Substitutions in a nanobody against a gammaproteobacterial anti-sigma factor

The target is an anti-sigma factor from Gammaproteobacteria, possibly a single domain of it: MLNADMSIAAVAYSSTIGWQSSPSSTVSRKRFHLVGEAESGQVTSLVQYDPGASFPAHPHPGGEEILVLSGVFSDQTGDWPTGSYLLNPEGFTHAPYSKAGCRLLVKLRQYTGAKTIRLSLDSLEATESEGIDCRLLHSNTHEKTVVTKLEAGQAMGRTFEGGCEGFVLAGNVNVNGTVLRQHDWFRFPDGDSVRLLSHGCSVYLKFGAVSRLLSHP

The starting nanobody, numbered sequentially like the target: QVKLEESGGGSVQAGGSLRLSCAASGHTDSIYAMGWFRQVPGKEREGVARIDTDDGDTWYADSVRDRFTISQDNAKNTVYLQMNSLKLEDTAIYYCTLYLGLDVLGKGGDIVWGQGTQVTVSS

All structures and binding outcomes here are computational estimates, and none has been measured.

Introduce Y32L and what you get is a large improvement in predicted binding. In the starting binder, Tyr32 of CDR1 hydrogen bonds to target Ser70 and lies against Ser70 and Arg103. Leucine gives up those contacts and rests against target His183. A smaller side chain may simply fit this spot more comfortably, enough to outweigh the lost hydrogen bond. This variant becomes the parent, the design on which further substitutions are made.

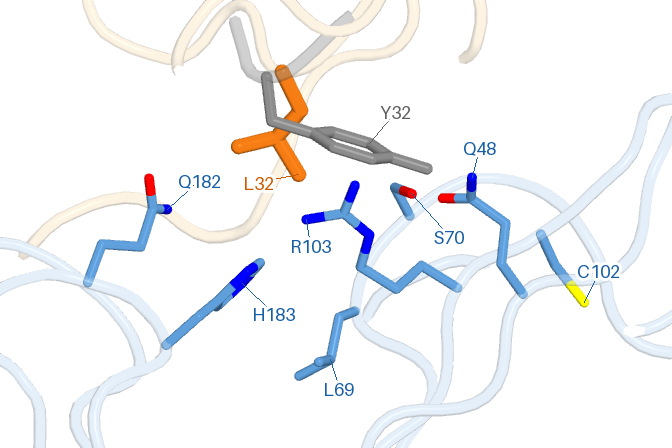
Y32L near target Ser70, Arg103 and His183, with the old side chain in gray, the new one in orange and target residues in blue. Here and below, any dashes link polar atoms that lie close in one sampled model; only those that persist from model to model count as bonds in the text.

The Y99K variant is predicted to bind the target much worse. The parent's Tyr99, in CDR3, hydrogen bonds to the backbone of target Ala100. With lysine, the binder cannot be placed reliably, so there are no new contacts to interpret. Plausibly a flexible, charged chain is a poor substitute for a rigid ring that holds its hydroxyl in position. Tyr99 stays.

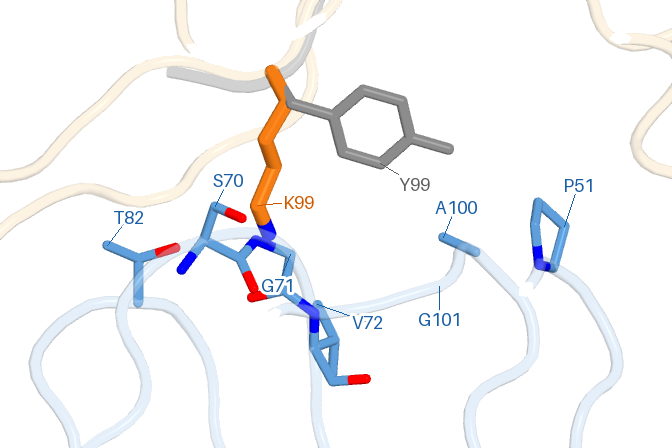
Y99K laid onto the parent's pose, near target Gly71, Ala100 and Gly101.

Swap in D103F and the binder ends up far weaker in the prediction. Asp103 in CDR3 only grazes target Ala170 and Ser202, and the phenylalanine variant has no dependable binding geometry. A lightly contacting position does not necessarily have room to spare, and a bulky ring may disturb how the loop sits. The substitution is dropped.

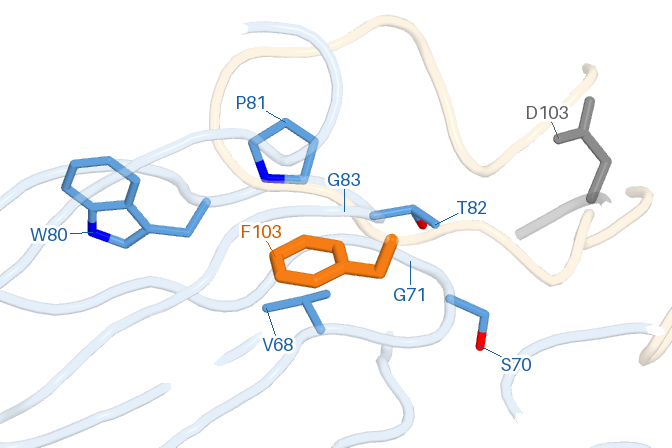
D103F superimposed on the parent's pose, with target Val68, Trp80 and Thr82 among the residues drawn.

With G101K, what you get is a steep decline in predicted binding. The binder's Gly101, also in CDR3, makes only slight contact with target Leu69 and Thr82, and with lysine the placement of the binder becomes uncertain. Glycine can fit tight spaces and adopt backbone angles that other residues resist, and either property could matter here. The parent keeps it.

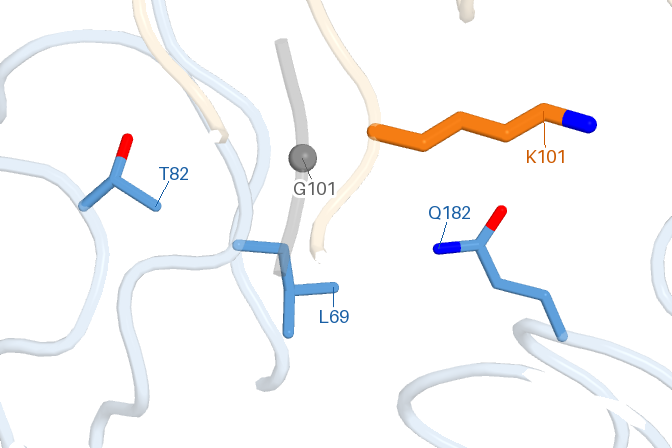
G101K beside target Leu69, Thr82 and Gln182.

The L32T variant is expected to bind about as well as the parent. Leucine's packing against target His183 gives way to threonine's faint contact with Ser70 and Gln182. Elsewhere, binder Asp54 gains a salt bridge to target Arg103, and binder Tyr99 settles against target Gly71 and Ala100, which may compensate. Since both leucine and threonine do well, being smaller than tyrosine seems more important than any particular contact. Leu32 is retained.

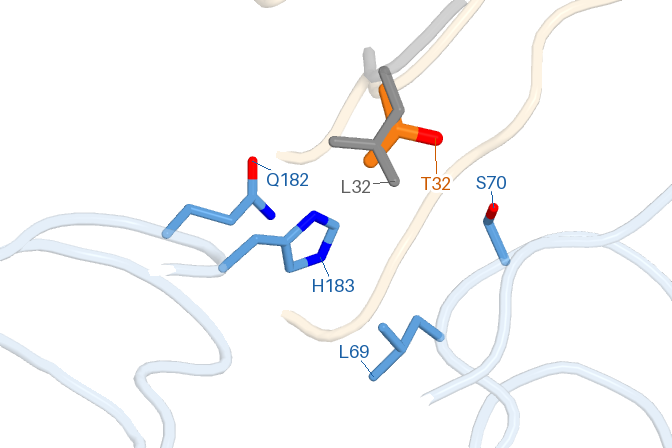
L32T among target Leu69, Ser70, Gln182 and His183.

Put in Y99P and the binder ends up a much weaker predicted binder. Proline cannot reproduce the tyrosine's hydrogen bond to the target's Ala100 backbone, and it also constrains the start of CDR3. No trustworthy complex emerges. Lysine and proline have little in common, which suggests that the main problem is losing tyrosine. The parent is unchanged.

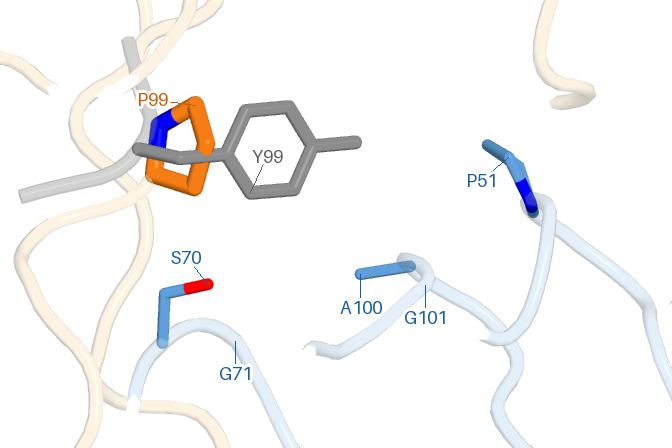
Y99P overlaid on the parent's pose, near target Pro51, Gly71 and Ala100.

Introduce G106Y and the result is a decline in predicted binding. Gly106 in CDR3 just brushes target Leu121, Asp122 and Ser202. Tyrosine lies against target Leu121, Arg135, Val147, Thr148, Lys149 and Ser202 and hydrogen bonds to the backbone of Thr148 and Lys149, while binder Val104 gains a backbone hydrogen bond to Ser202. These richer contacts do not explain the decline, though giving up glycine might strain the loop. Gly106 stays.

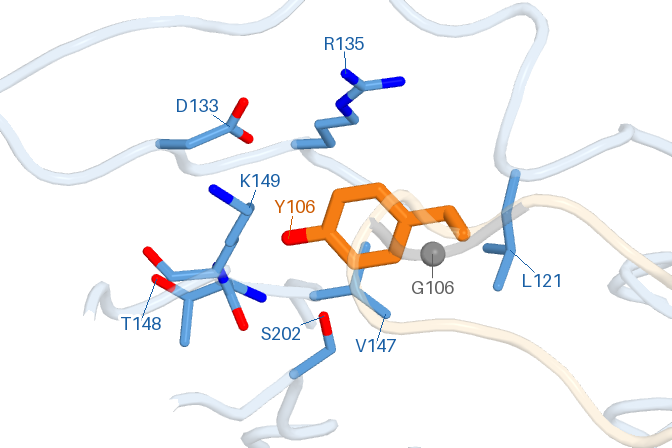
G106Y with target Leu121, Arg135, Val147, Thr148 and Lys149.

The G106S variant binds much worse, according to the prediction. In place of glycine's light touch on the target there is no credible bound arrangement at all. Serine is small yet fares worse than tyrosine, so bulk alone cannot be the explanation. More likely the loop prefers glycine's backbone freedom, and tyrosine's added contacts repay part of the cost. Serine is not kept.

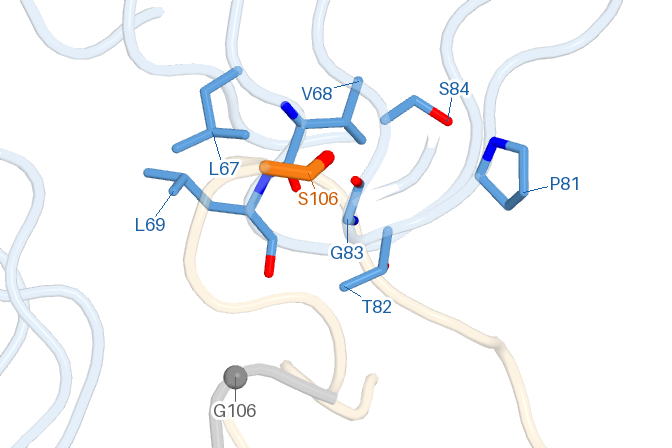
G106S placed on the parent's pose, near target Leu67, Thr82 and Gly83.

Swap in L102I and the binder is predicted to end up stronger. Leu102 in CDR3 sits against target Thr82, Leu121 and Leu169. Isoleucine keeps the two leucines and trades Thr82 for Leu67, Leu69 and Gly83, so moving the side chain's branch point appears to suit this hydrophobic patch. Other contacts appear too: binder Asp52 hydrogen bonds to target Gln48, binder Asp54 forms a salt bridge with target Arg103, and binder Tyr99 leans on target Gly71. The parent is now Y32L+L102I.

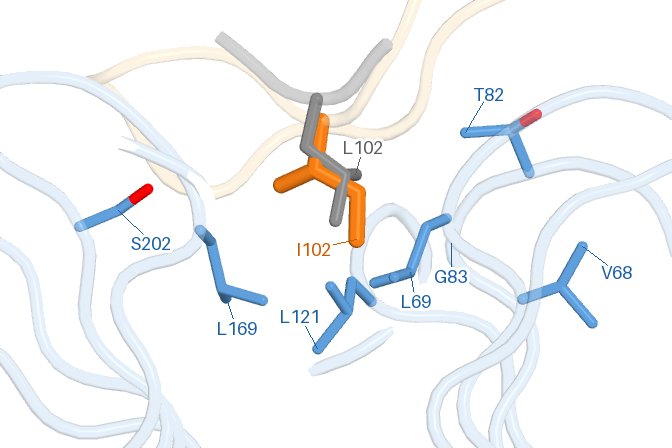
L102I surrounded by target Leu69, Thr82, Gly83, Leu121 and Leu169.

Make the Y99R substitution and you get a sharp drop in computed binding. In this parent, Tyr99 both rests on target Gly71 and hydrogen bonds to the Ala100 backbone. Arginine is long and can donate hydrogen bonds, yet it leaves the binder without a well-defined position. As with lysine and proline, the likely loss is the combination of an aromatic ring and a well-placed hydroxyl. Tyrosine remains.

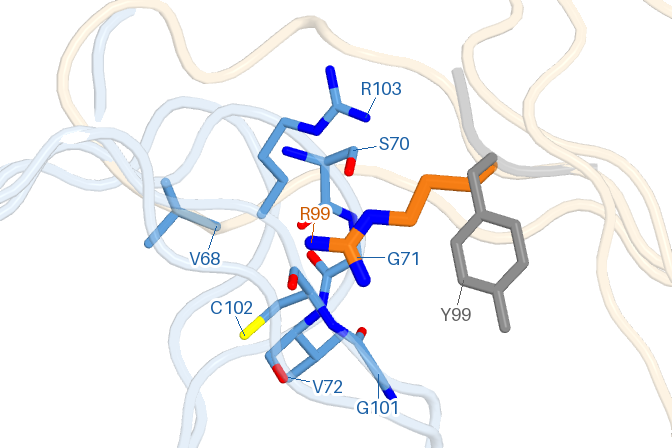
Y99R laid onto the parent's pose, near target Ser70, Gly71 and Arg103.

The D103S variant is predicted to bind the target better. By now the binder's Asp103 makes a backbone hydrogen bond to target Ser202, and serine preserves it. The only other change is that binder Val104 loses its packing against target Cys201, so the contacts do not account for the gain. Given the phenylalanine result, a small, uncharged side chain may be the easiest to accommodate. The parent becomes Y32L+L102I+D103S.

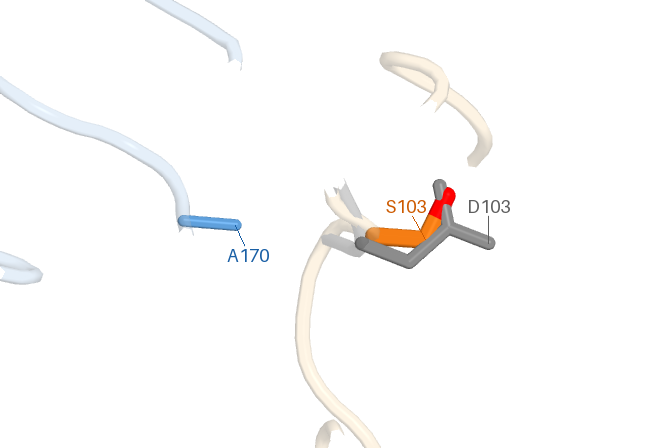
D103S next to target Ala170.

Swap in G109N and the modelled binder ends up far weaker. Gly109 in CDR3 had a backbone hydrogen bond to target Thr82 in the starting design and only skims that residue in the current parent. The asparagine variant yields no convincing complex. This may be another place where the loop needs glycine's flexibility or tiny size, though a single replacement cannot settle that. Gly109 is kept.

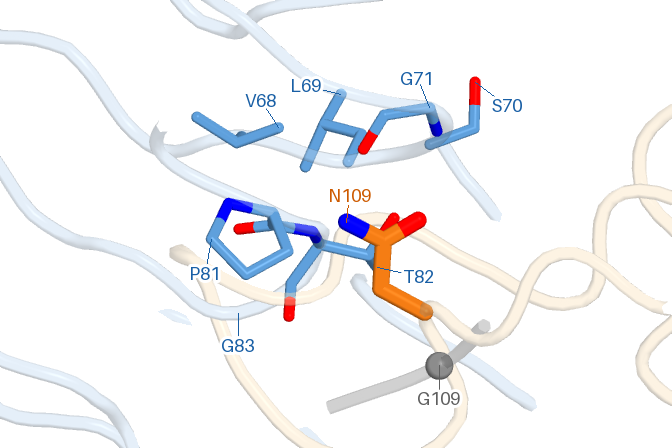
G109N superimposed on the parent's pose, near target Pro81, Thr82 and Gly83.

Introduce the reversion I102L and what you get is a large decline in predicted binding. Leucine returns to target Thr82, Leu121 and Leu169, abandoning Leu67, Leu69 and Gly83. The binder also loses Tyr99's packing on target Gly71 and the backbone hydrogen bonds from its Ser103 to target Ser202 and its Gly106 to target Arg135. The two side chains are isomers, so shape is the likely cause, with isoleucine apparently helping to seat the surrounding loop. Ile102 stays.

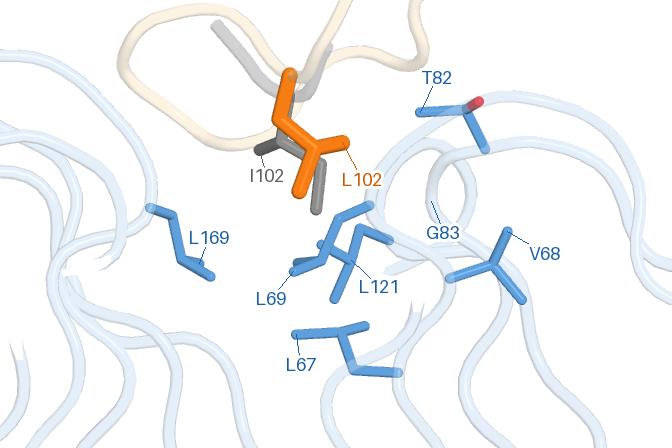
I102L with target Leu67, Leu69, Thr82, Leu121 and Leu169.

The G108P variant should bind about as well as the parent, going by the prediction. Gly108 in CDR3 makes a backbone hydrogen bond to target Asp122, whereas proline packs against target Thr82, Gly83, Leu121 and Asp122. Binder Ile102 loses touch with target Leu67 and Leu69, but binder Lys107 is no longer close to the like-charged target Arg135. Gains and losses seem to cancel, so not every glycine in this loop is indispensable. The parent keeps Gly108.

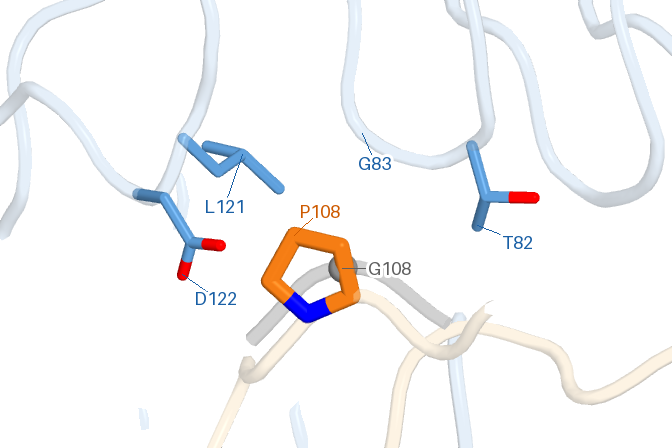
G108P alongside target Thr82, Gly83, Leu121 and Asp122.

Put in L105T and the binder ends up with much the same predicted binding as the parent. Leucine and threonine at this CDR3 position both make a backbone hydrogen bond to target Arg135 and lie against target Lys149. The hydrogen bond uses the binder's main chain, and either side chain can touch the lysine, which probably explains the tolerance. Leu105 is retained.

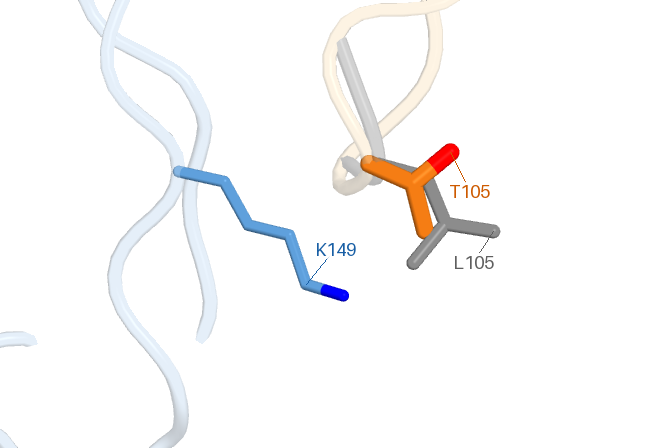
L105T beside target Lys149.

With G101V, you get a severe decline in predicted binding. Glycine again has only marginal contact with target Leu69 and Thr82, and valine leaves the bound position unresolved. A compact hydrophobic residue thus fares poorly just as lysine did, which points to limited space or a backbone requirement more than to charge. Gly101 stays.

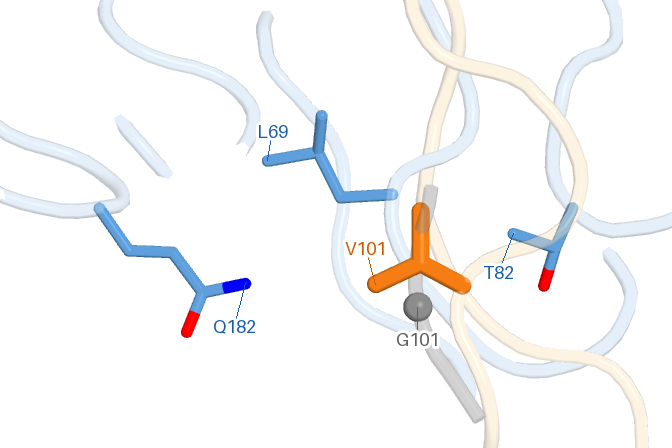
G101V overlaid on the parent's pose, near target Leu69, Thr82 and Gln182.

The I102F variant is predicted to bind the target worse. Phenylalanine touches the same target residues as isoleucine: Leu67, Leu69, Gly83, Leu121 and Leu169. Binder Val104 gains contact with target Gly200, and binder Lys107 is no longer near target Arg135. However, the salt bridge from binder Asp55 to target Lys30 disappears, as does the backbone hydrogen bond from binder Ser103 to target Ser202. The larger ring seems to reach the patch at the cost of shifting the binder. Isoleucine is kept.

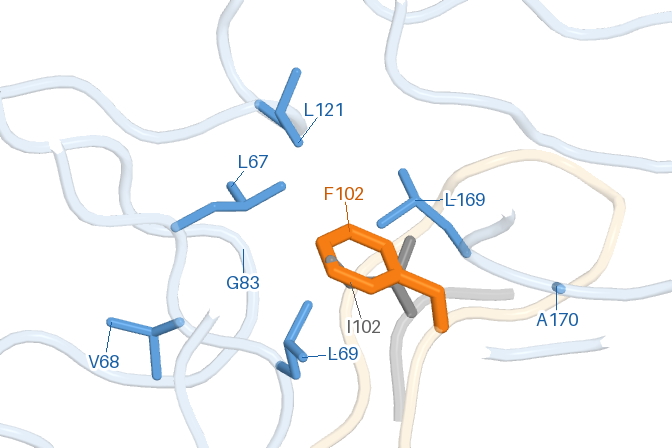
I102F among target Leu67, Leu69, Gly83, Leu121 and Leu169.

The best design overall is Y32L+L102I+D103S, which has a confidently modelled interface and is predicted to bind far better than the starting nanobody: QVKLEESGGGSVQAGGSLRLSCAASGHTDSILAMGWFRQVPGKEREGVARIDTDDGDTWYADSVRDRFTISQDNAKNTVYLQMNSLKLEDTAIYYCTLYLGISVLGKGGDIVWGQGTQVTVSS

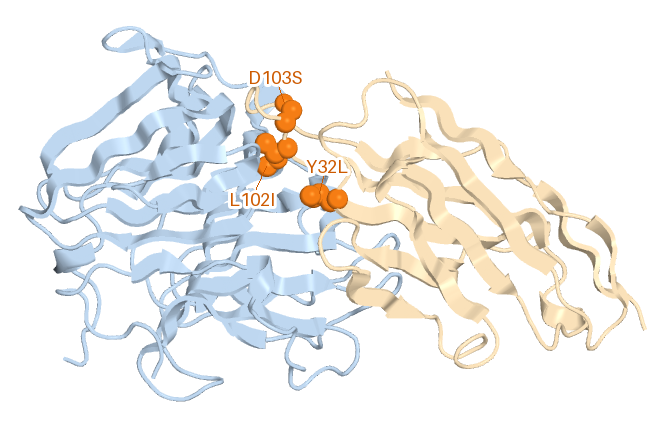
The final complex, with the target in pale blue, the binder in pale orange and the side chains changed from the start as orange spheres.

For this target, the predictions favor a binder whose CDR3 fits the hydrophobic patch formed by target Leu67, Leu69, Gly83, Leu121 and Leu169. Isoleucine at binder position 102 does this better than leucine or phenylalanine. Position 99 favors tyrosine, resting on target Gly71 and hydrogen bonding to the Ala100 backbone. Position 103 favors a small, neutral serine, and position 32 in CDR1 favors leucine or threonine over tyrosine. CDR3 also holds on through its main chain, with hydrogen bonds to target Ser202, Arg135 and Asp122.

Outside that loop, the final model pairs binder Arg50 with target Asp50, binder Asp52 with target Arg103, binder Asp55 with target Lys30 and binder Glu44 with target Lys99. Binder Phe37 and Trp59 both lie against target Pro51. None of these positions was varied, so their individual importance is untested.

The predictions argue against replacing the binder's Tyr99, putting a bulky ring at 103, or adding side chains at Gly101, Gly106 and Gly109, even though those glycines can look like unused space. Threonine at 105 and proline at 108 are tolerated without benefit. Overall, the predictions favor a well-seated loop with one closely fitting hydrophobic side chain over simply adding contacts.